The target is an Rrf2 family transcriptional regulator from unclassified Chloroflexota.

Target sequence: MRISTKGEYGIRAMLDLAHHYGEGYIQSSDIAERHQIPENYLCQLLITLRKAGLIRSRRGPQGGHMLSRPPEQISMAAVVIALEGPVAPMSCAQEGIVHDCHLGEACAVREVWLQITEATEKILEETSFRSLLQREKEGLAIRN

Starting nanobody binder, numbered sequentially along the chain: EVQLVESGGGLVQAGGSLRLSCVASGILIRDHILAWYRQPPGNERDWVATIETFVTYYADSVKGRFTVSRDNAKNTLYLQMNSLEPEDTATYYCWDLLNQIWGQGTLVTVSS

Modelled complex:
């Protein structure tokens, strides 16, 4: 699995909104400035995240964006899937792609890809945006 | 063709219980991120619960009363609703994040 620019910038945007959770709506221009994201590109990412149910948005001068629920209730998995799609390393480790693997249902190689997919899902699902914020604080403290 | 079909809604008195089902066809829902939403009459759709492979989440308004689960062999998502309140009256929808598809909805009416 390779995270694209879309995924990287979307995760930065979600982290910013998680950091400001409880402060009301946050303007896209402020997110863009803090995280060095082109604002037009960020606006497209925020539309994707809103359609996925991960943020709420409001128009107008007092509008902006916020997480749709507390950061402890949003997994990194939900954001990655919304932005990048399936986390499987090979197509044969996804539903509906088995016919592309000539080894078929008893494929020992496919079993390894399924294990990697499960491990990836476990890591991403067990990583909430609250836990990402905590890791940032711990990383900054260590770096001192 | 990919479909999600909810069932199990109906009229129930406050304090009662219902179990909703969402049967998938045309896809396998194993390891998908799935959710229940509800739309109260005259209101927008609200998030209720999410089930992932290893974790589940609930809206504060339903925590402790509702339980989401899935049966991969039956390709079915469930919502067990206990201690129902009139405020739980809504059309309930299941949703698959990866495919971004909704079911048709099933109406739950909770009378006092």
């Amino acid at each position: 699995m390779r995270i694209s620019t879309k995924g990287e910038y979307g995760i930065r945007a979600m982290l910013d909104l998680a950091h400001h959770y409880g402060e009301g709506y946050i303007q896209s221009s402020d997110i863009a400035e803090r995280h060095q994201i082109p604002e037009n590109y960020l606006c497209q990412l925020l539309i994707t995240l809103r359609k996925a149910g991960l943020i709420r948005s409001r128009r107008g001068p007092q509008g902006g964006h916020m997480l749709s629920r507390p950061p402890e209730q949003i997994s990194m998995a939900a954001v990655v899937i919304a932005l990048e799609g399936p986390v499987a390393p090979m197509s044969c480790a996804q539903e509906g792609i088995v016919h592309d693997c000539h080894l078929g249902e008893a494929c020992a190689v496919r079993e390894v890809w399924l294990q990697i997919t499960e491990a990836t899902e476990k890591i991403l699902e067990e990583t909430s945006f609250r836990s990402l914020l905590q890791r940032e604080k711990e990383g900054l403290a260590i770096r001192n | 063709e990919v479909q999600l079909v909810e069932s199990g809604g109906g009229l129930v008195q406050a304090g009662g219980s219902l179990r909703l089902s969402c049967v998938a066809s045309g896809i396998l829902i194993r390891d998908h991120i799935l959710a229940w939403y509800r739309q109260p009459p005259g209101n927008e759709r609200d998030w209720v619960a999410t089930i992932e492979t290893f974790v589940t989440y609930y809206a504060d308004s339903v925590k402790g009363r509702f339980t989401v689960s899935r049966d991969n062999a039956k390709n079915t998502l469930y919502l067990q609703m206990n201690s129902l309140e009139p405020e739980d009256t809504a059309t309930y929808y299941c949703w698959d994040l990866l495919n971004q598809i909704w079911g048709q909805g099933t109406l739950v009416t909770v009378s006092s």

All structures and effects described here are computed predictions, with no laboratory measurement behind them.

In round 1, T53E with Y57W is a large predicted loss for binding. Binder T53, in CDR2, hydrogen-bonds to target E125 through both side chain and backbone. Glutamate keeps only the backbone bond and brings negative charge near the target's E118, E121 and E125, probably causing repulsion. Binder W57 lies against target E72 and Q73, where tyrosine met Q73 and S75. The starting design remains the template on which substitutions are made.

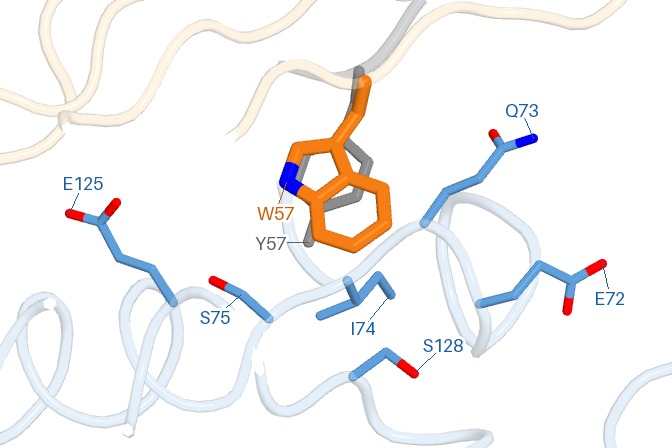
Y57W near target E72, Q73 and S75, with the old side chain gray, the new one orange and target residues blue. In every panel, a dashed line is a polar contact in that particular model; a bond that most other predictions lack is treated as absent in the text.

In round 2, F54W with Y57H is predicted to leave the binder's hold on the target tighter than the template's. Both lie in CDR2. Binder F54 rests on the target's helical E118, E121 and K122; tryptophan trades E118 for E125, and neighboring binder V55 gains contact with target E126. A broad ring may suit the aliphatic stems of these charged residues. Binder H57 keeps target Q73 but releases S75. Either substitution could be responsible, and both enter the template.

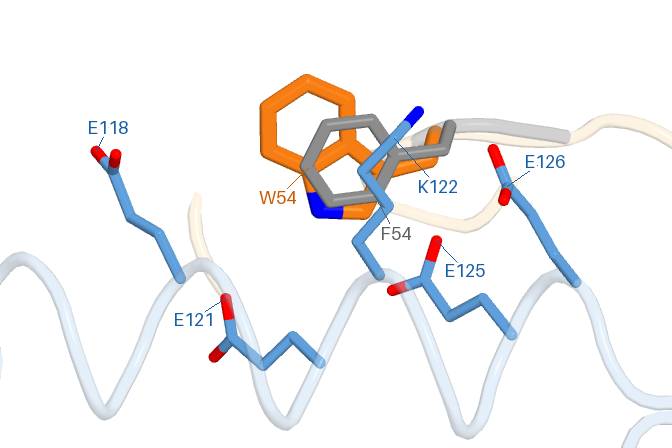
F54W beside target E121, K122 and E125.

In round 3, I33Q, W54F and L98K make the predicted interaction much weaker relative to the template. Binder I33, in CDR1, covers the target's nonpolar A77, A78 and I81, and glutamine loses A77. In CDR3, lysine only grazes target P86, against which leucine rested. Binder F54 resumes its original contacts. Polar groups plausibly fit this hydrophobic surface poorly, and the template is unchanged.

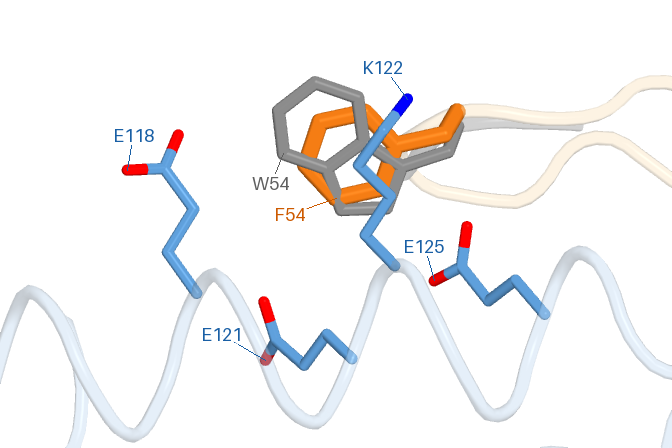
W54F beside target E118, E121 and K122.

For round 4, modeling suggests that upon E52Y and L97M the binder loses much of its affinity. In the template, binder E52 in CDR2 hydrogen-bonds to target S75, while binder L97 in CDR3 nestles against target A52, A78 and I81. The variant has no reliable placement, so its contacts cannot explain the loss, and it is set aside.

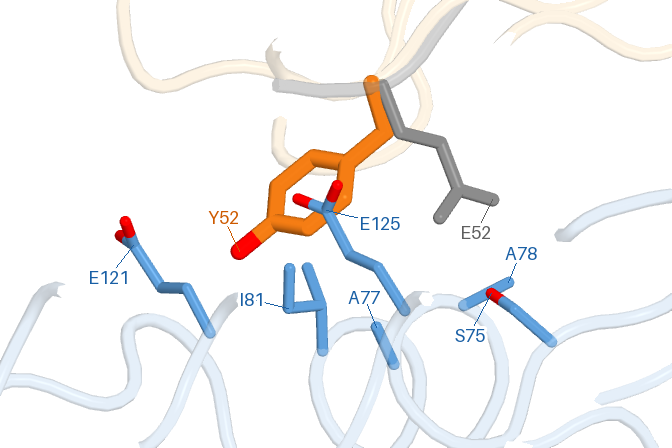
E52Y overlaid on the earlier pose, near target S75 and E125.

In round 5, D31Y, T50R and L97N together are a large predicted loss for binding. Beforehand, binder D31 in CDR1 sits near the like-charged target E95, and binder T50 in CDR2 brushes target R69. No trustworthy pose emerges. Arginine might repel R69, and asparagine would put a polar amide on the patch that binder L97 covers. None is kept.

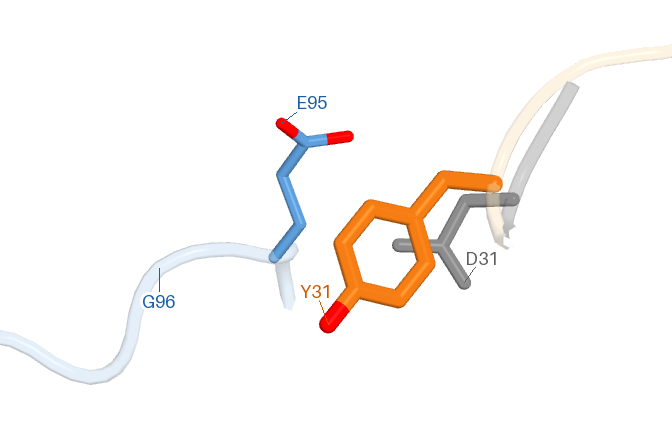
D31Y overlaid on the earlier pose, near target E95 and G96.

In round 6, D31N with W54Y is expected to tighten the binder's hold. Binder N31 only skims target E95 and E121, but removing aspartate's charge may relieve repulsion. Binder Y54 retains the packing on target E121 and K122 and the backbone hydrogen bond to E125, though it packs less on E125. The two effects cannot be separated, and both substitutions join the template.

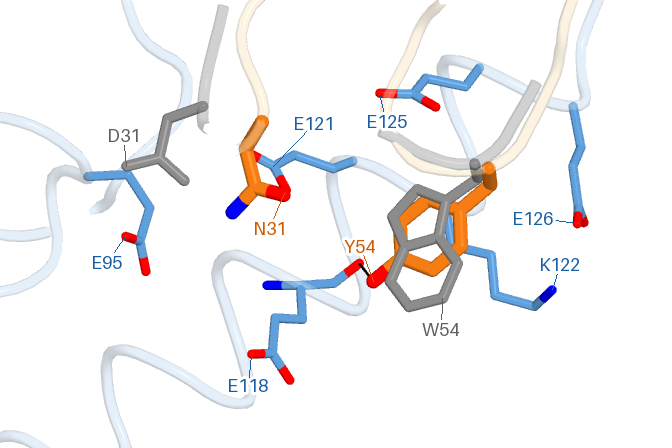
W54Y and D31N near target E95, E121, K122 and E125.

In round 7, T50I, Y54E and L97I make the modeled interaction far weaker than the template's. The binding geometry becomes uncertain. Binder E54 would replace a ring with negative charge beside target E121 and E125, while binder I97 moves leucine's branch closer to the backbone, perhaps spoiling the fit on target A78 and I81. The template stands.

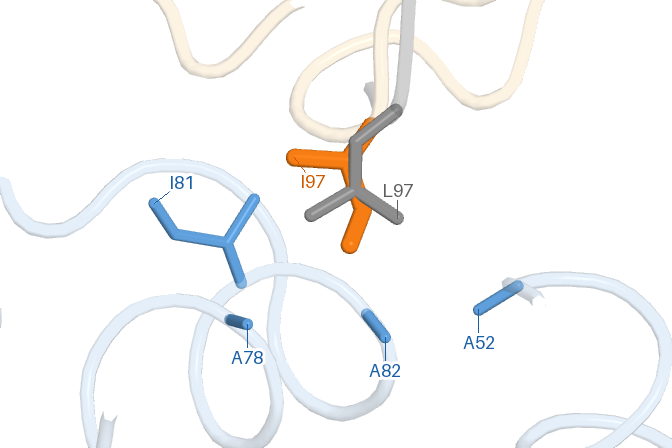
L97I with target A52, A78, I81 and A82.

For round 8, modeling suggests that H57Y with L97E costs the binder much of its affinity. Binder H57 had rested on target Q73, and the variant cannot be placed with confidence. Since tyrosine at 57 was compatible with the starting pose, the likelier cause is glutamate's charge on the target's nonpolar A52, A78 and I81. Neither is retained.

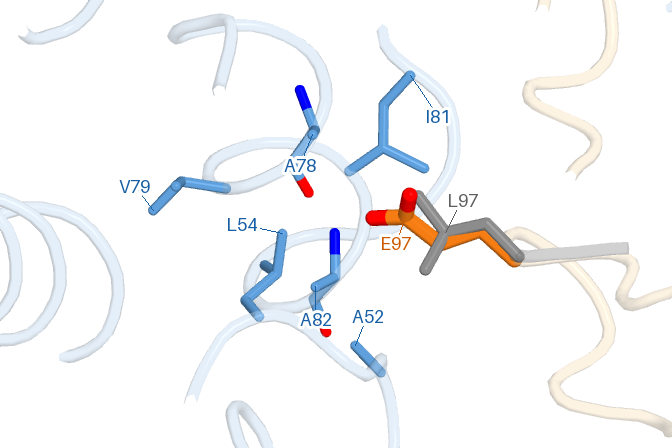
L97E with target A52, A78 and I81.

In round 9, L28M, Y54H and H57W amount to a large predicted loss for binding. Binder residue 28, in CDR1, just reaches target G96 either way, and binder W57 still meets target Q73. The smaller H54 ring keeps target K122 but loses E121, and binder V55, L98 and Q100 each shed a contact. Reduced packing may outweigh a new hydrogen bond from binder N31 to target E95. The template is unchanged.

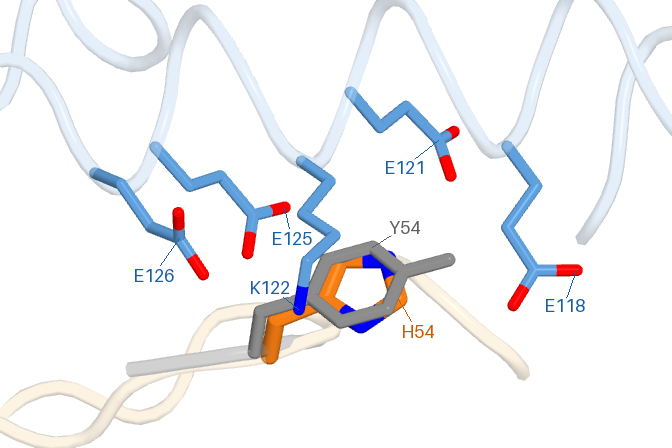
Y54H beside target E121, K122 and E125.

In round 10, I33W with Y54A leaves the predicted hold much looser. No dependable pose is found. Tryptophan may be too bulky where binder I33 met target A77, A78 and I81, and alanine removes the ring that covered target E121 and K122. Both are discarded.

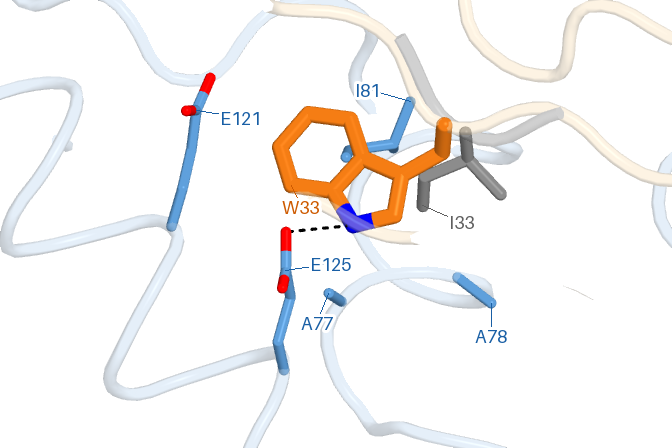
I33W with target A77, A78 and I81.

In round 11, R30Y with I33F makes the computed interaction much weaker. In CDR1, binder R30 had a marginal contact with target E95, and tyrosine has no consistent partner. Binder F33 keeps isoleucine's contacts and adds target E125, but binder L98 loses target I81. The ring may crowd the patch, although the contacts do not readily explain so large a loss. The template stays.

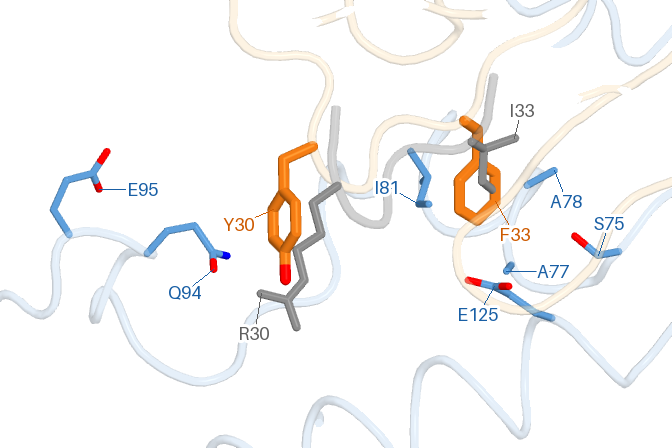
I33F and R30Y near target A77, A78, I81 and E95.

For round 12, modeling suggests that upon H57Y and Q100D the binder loses affinity. Binder Y57 regains target S75, while binder V55 loses target E126. In CDR3, Q100 had lain against target K51, which the shorter aspartate hardly reaches. Opposite charge apparently does not ensure a useful contact, and neither substitution is kept.

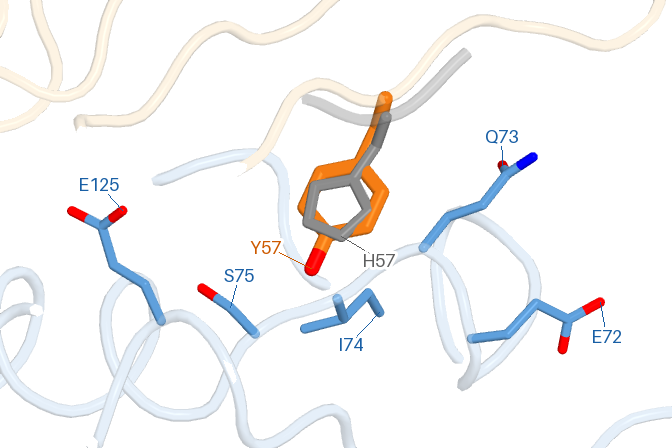
H57Y beside target Q73 and S75.

In round 13, T50S, L98P and Q100R are a predicted loss for binding. Binder S50 remains as marginal to target R69 as threonine was. Binder P98 keeps target I81 but gives up the loop residues G85 and P86. Binder R100 exchanges packing on target K51 for a hydrogen bond to the backbone of A82, which seemingly does not repay the lost packing. The template is unchanged.

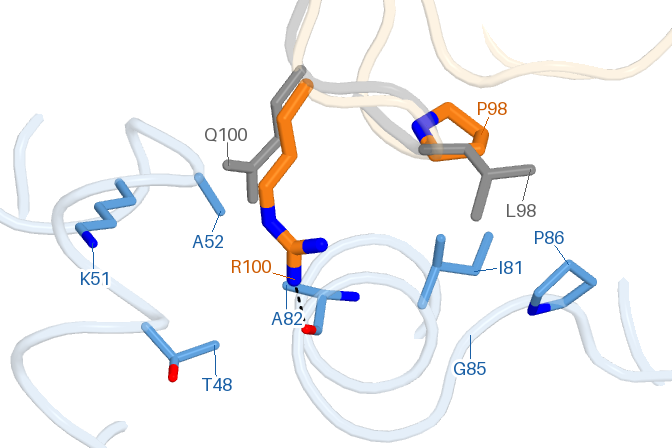
Q100R and L98P near target K51, I81, A82 and P86.

In round 14, H57Y with L97V is expected to loosen the hold greatly. Binder Y57 again meets target Q73 and S75. The shorter V97 touches target I81 and A82 but loses A52 and A78, and binder Q100 loses target K51. The prediction falls despite new framework contacts, from binder Y37 to target G53 and binder D46 to target R56. Round 12 also carried H57Y with a smaller loss, which casts suspicion on valine. Both are dropped.

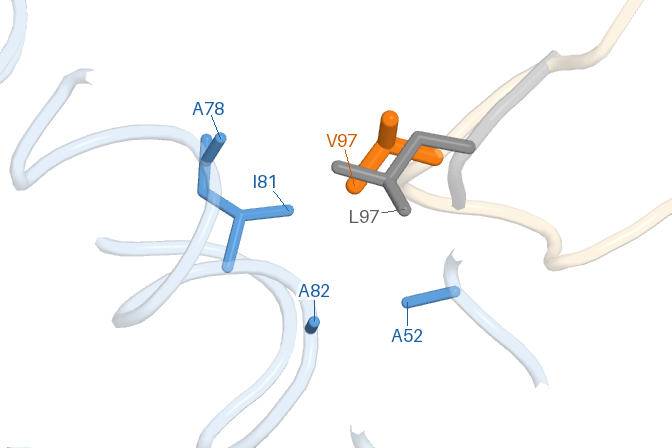
L97V with target A52, A78, I81 and A82.

In round 15, T50Q, T53R and W95L make the predicted interaction stronger than the template's. Binder Q50 hydrogen-bonds to target R69, which threonine only brushed. Binder R53 keeps the backbone bond to target E125 and forms salt bridges with E118 and E121, a charge match that contrasts with round 1. In CDR3, L95 rests on target A52 as tryptophan did. Binder Y37 gains hydrogen bonds to target R69 and the G53 backbone, while binder V55 loses target E125 and E126. No substitution can be credited alone, and all three are kept.

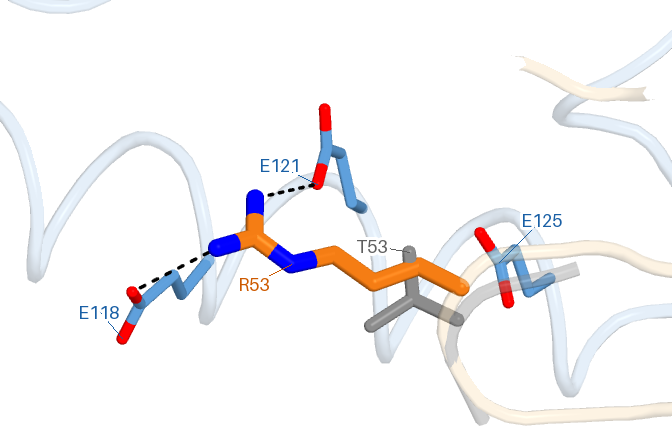
T53R beside target E118, E121 and E125.

This design is the best overall and is predicted to bind far better than the start, with a confidently modeled interface. It carries D31N, T50Q, T53R, F54Y, Y57H and W95L.

Final sequence: EVQLVESGGGLVQAGGSLRLSCVASGILIRNHILAWYRQPPGNERDWVAQIERYVTHYADSVKGRFTVSRDNAKNTLYLQMNSLEPEDTATYYCLDLLNQIWGQGTLVTVSS

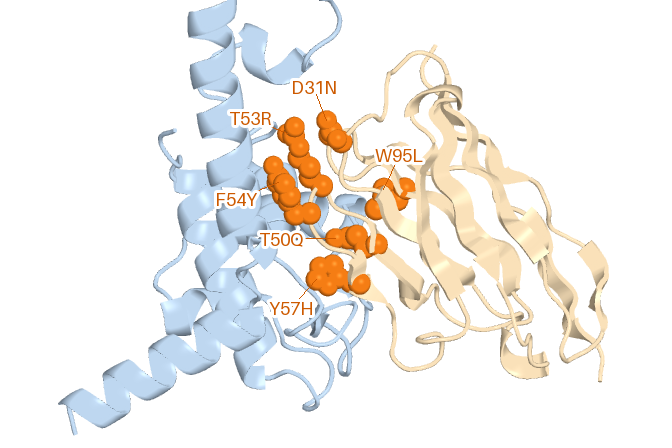
The final complex, with the target pale blue, the binder pale orange and side chains that differ from the start as orange spheres.

The predictions favor aliphatic side chains on the target's hydrophobic patch around A78 and I81, supplied by binder I33, L97 and L98. Every variant replacing one of these fared worse, though always alongside other substitutions. Along the target helix from E118 to E125, they favor arginine at binder position 53 and a large aromatic ring at 54, with neutral N31 nearby.

Binder Q50, E52 and H57 provide hydrogen bonds to target R69, S75 and Q73, respectively, and binder Q100 packs against target K51 and A52. The framework also contributes, with binder W47 on target R69 and Q73 and binder E44 and D46 forming salt bridges to target R56. The predictions argue against added negative charge facing the acidic helix, small residues at binder position 54, and polar, oversized or shortened side chains on the hydrophobic patch.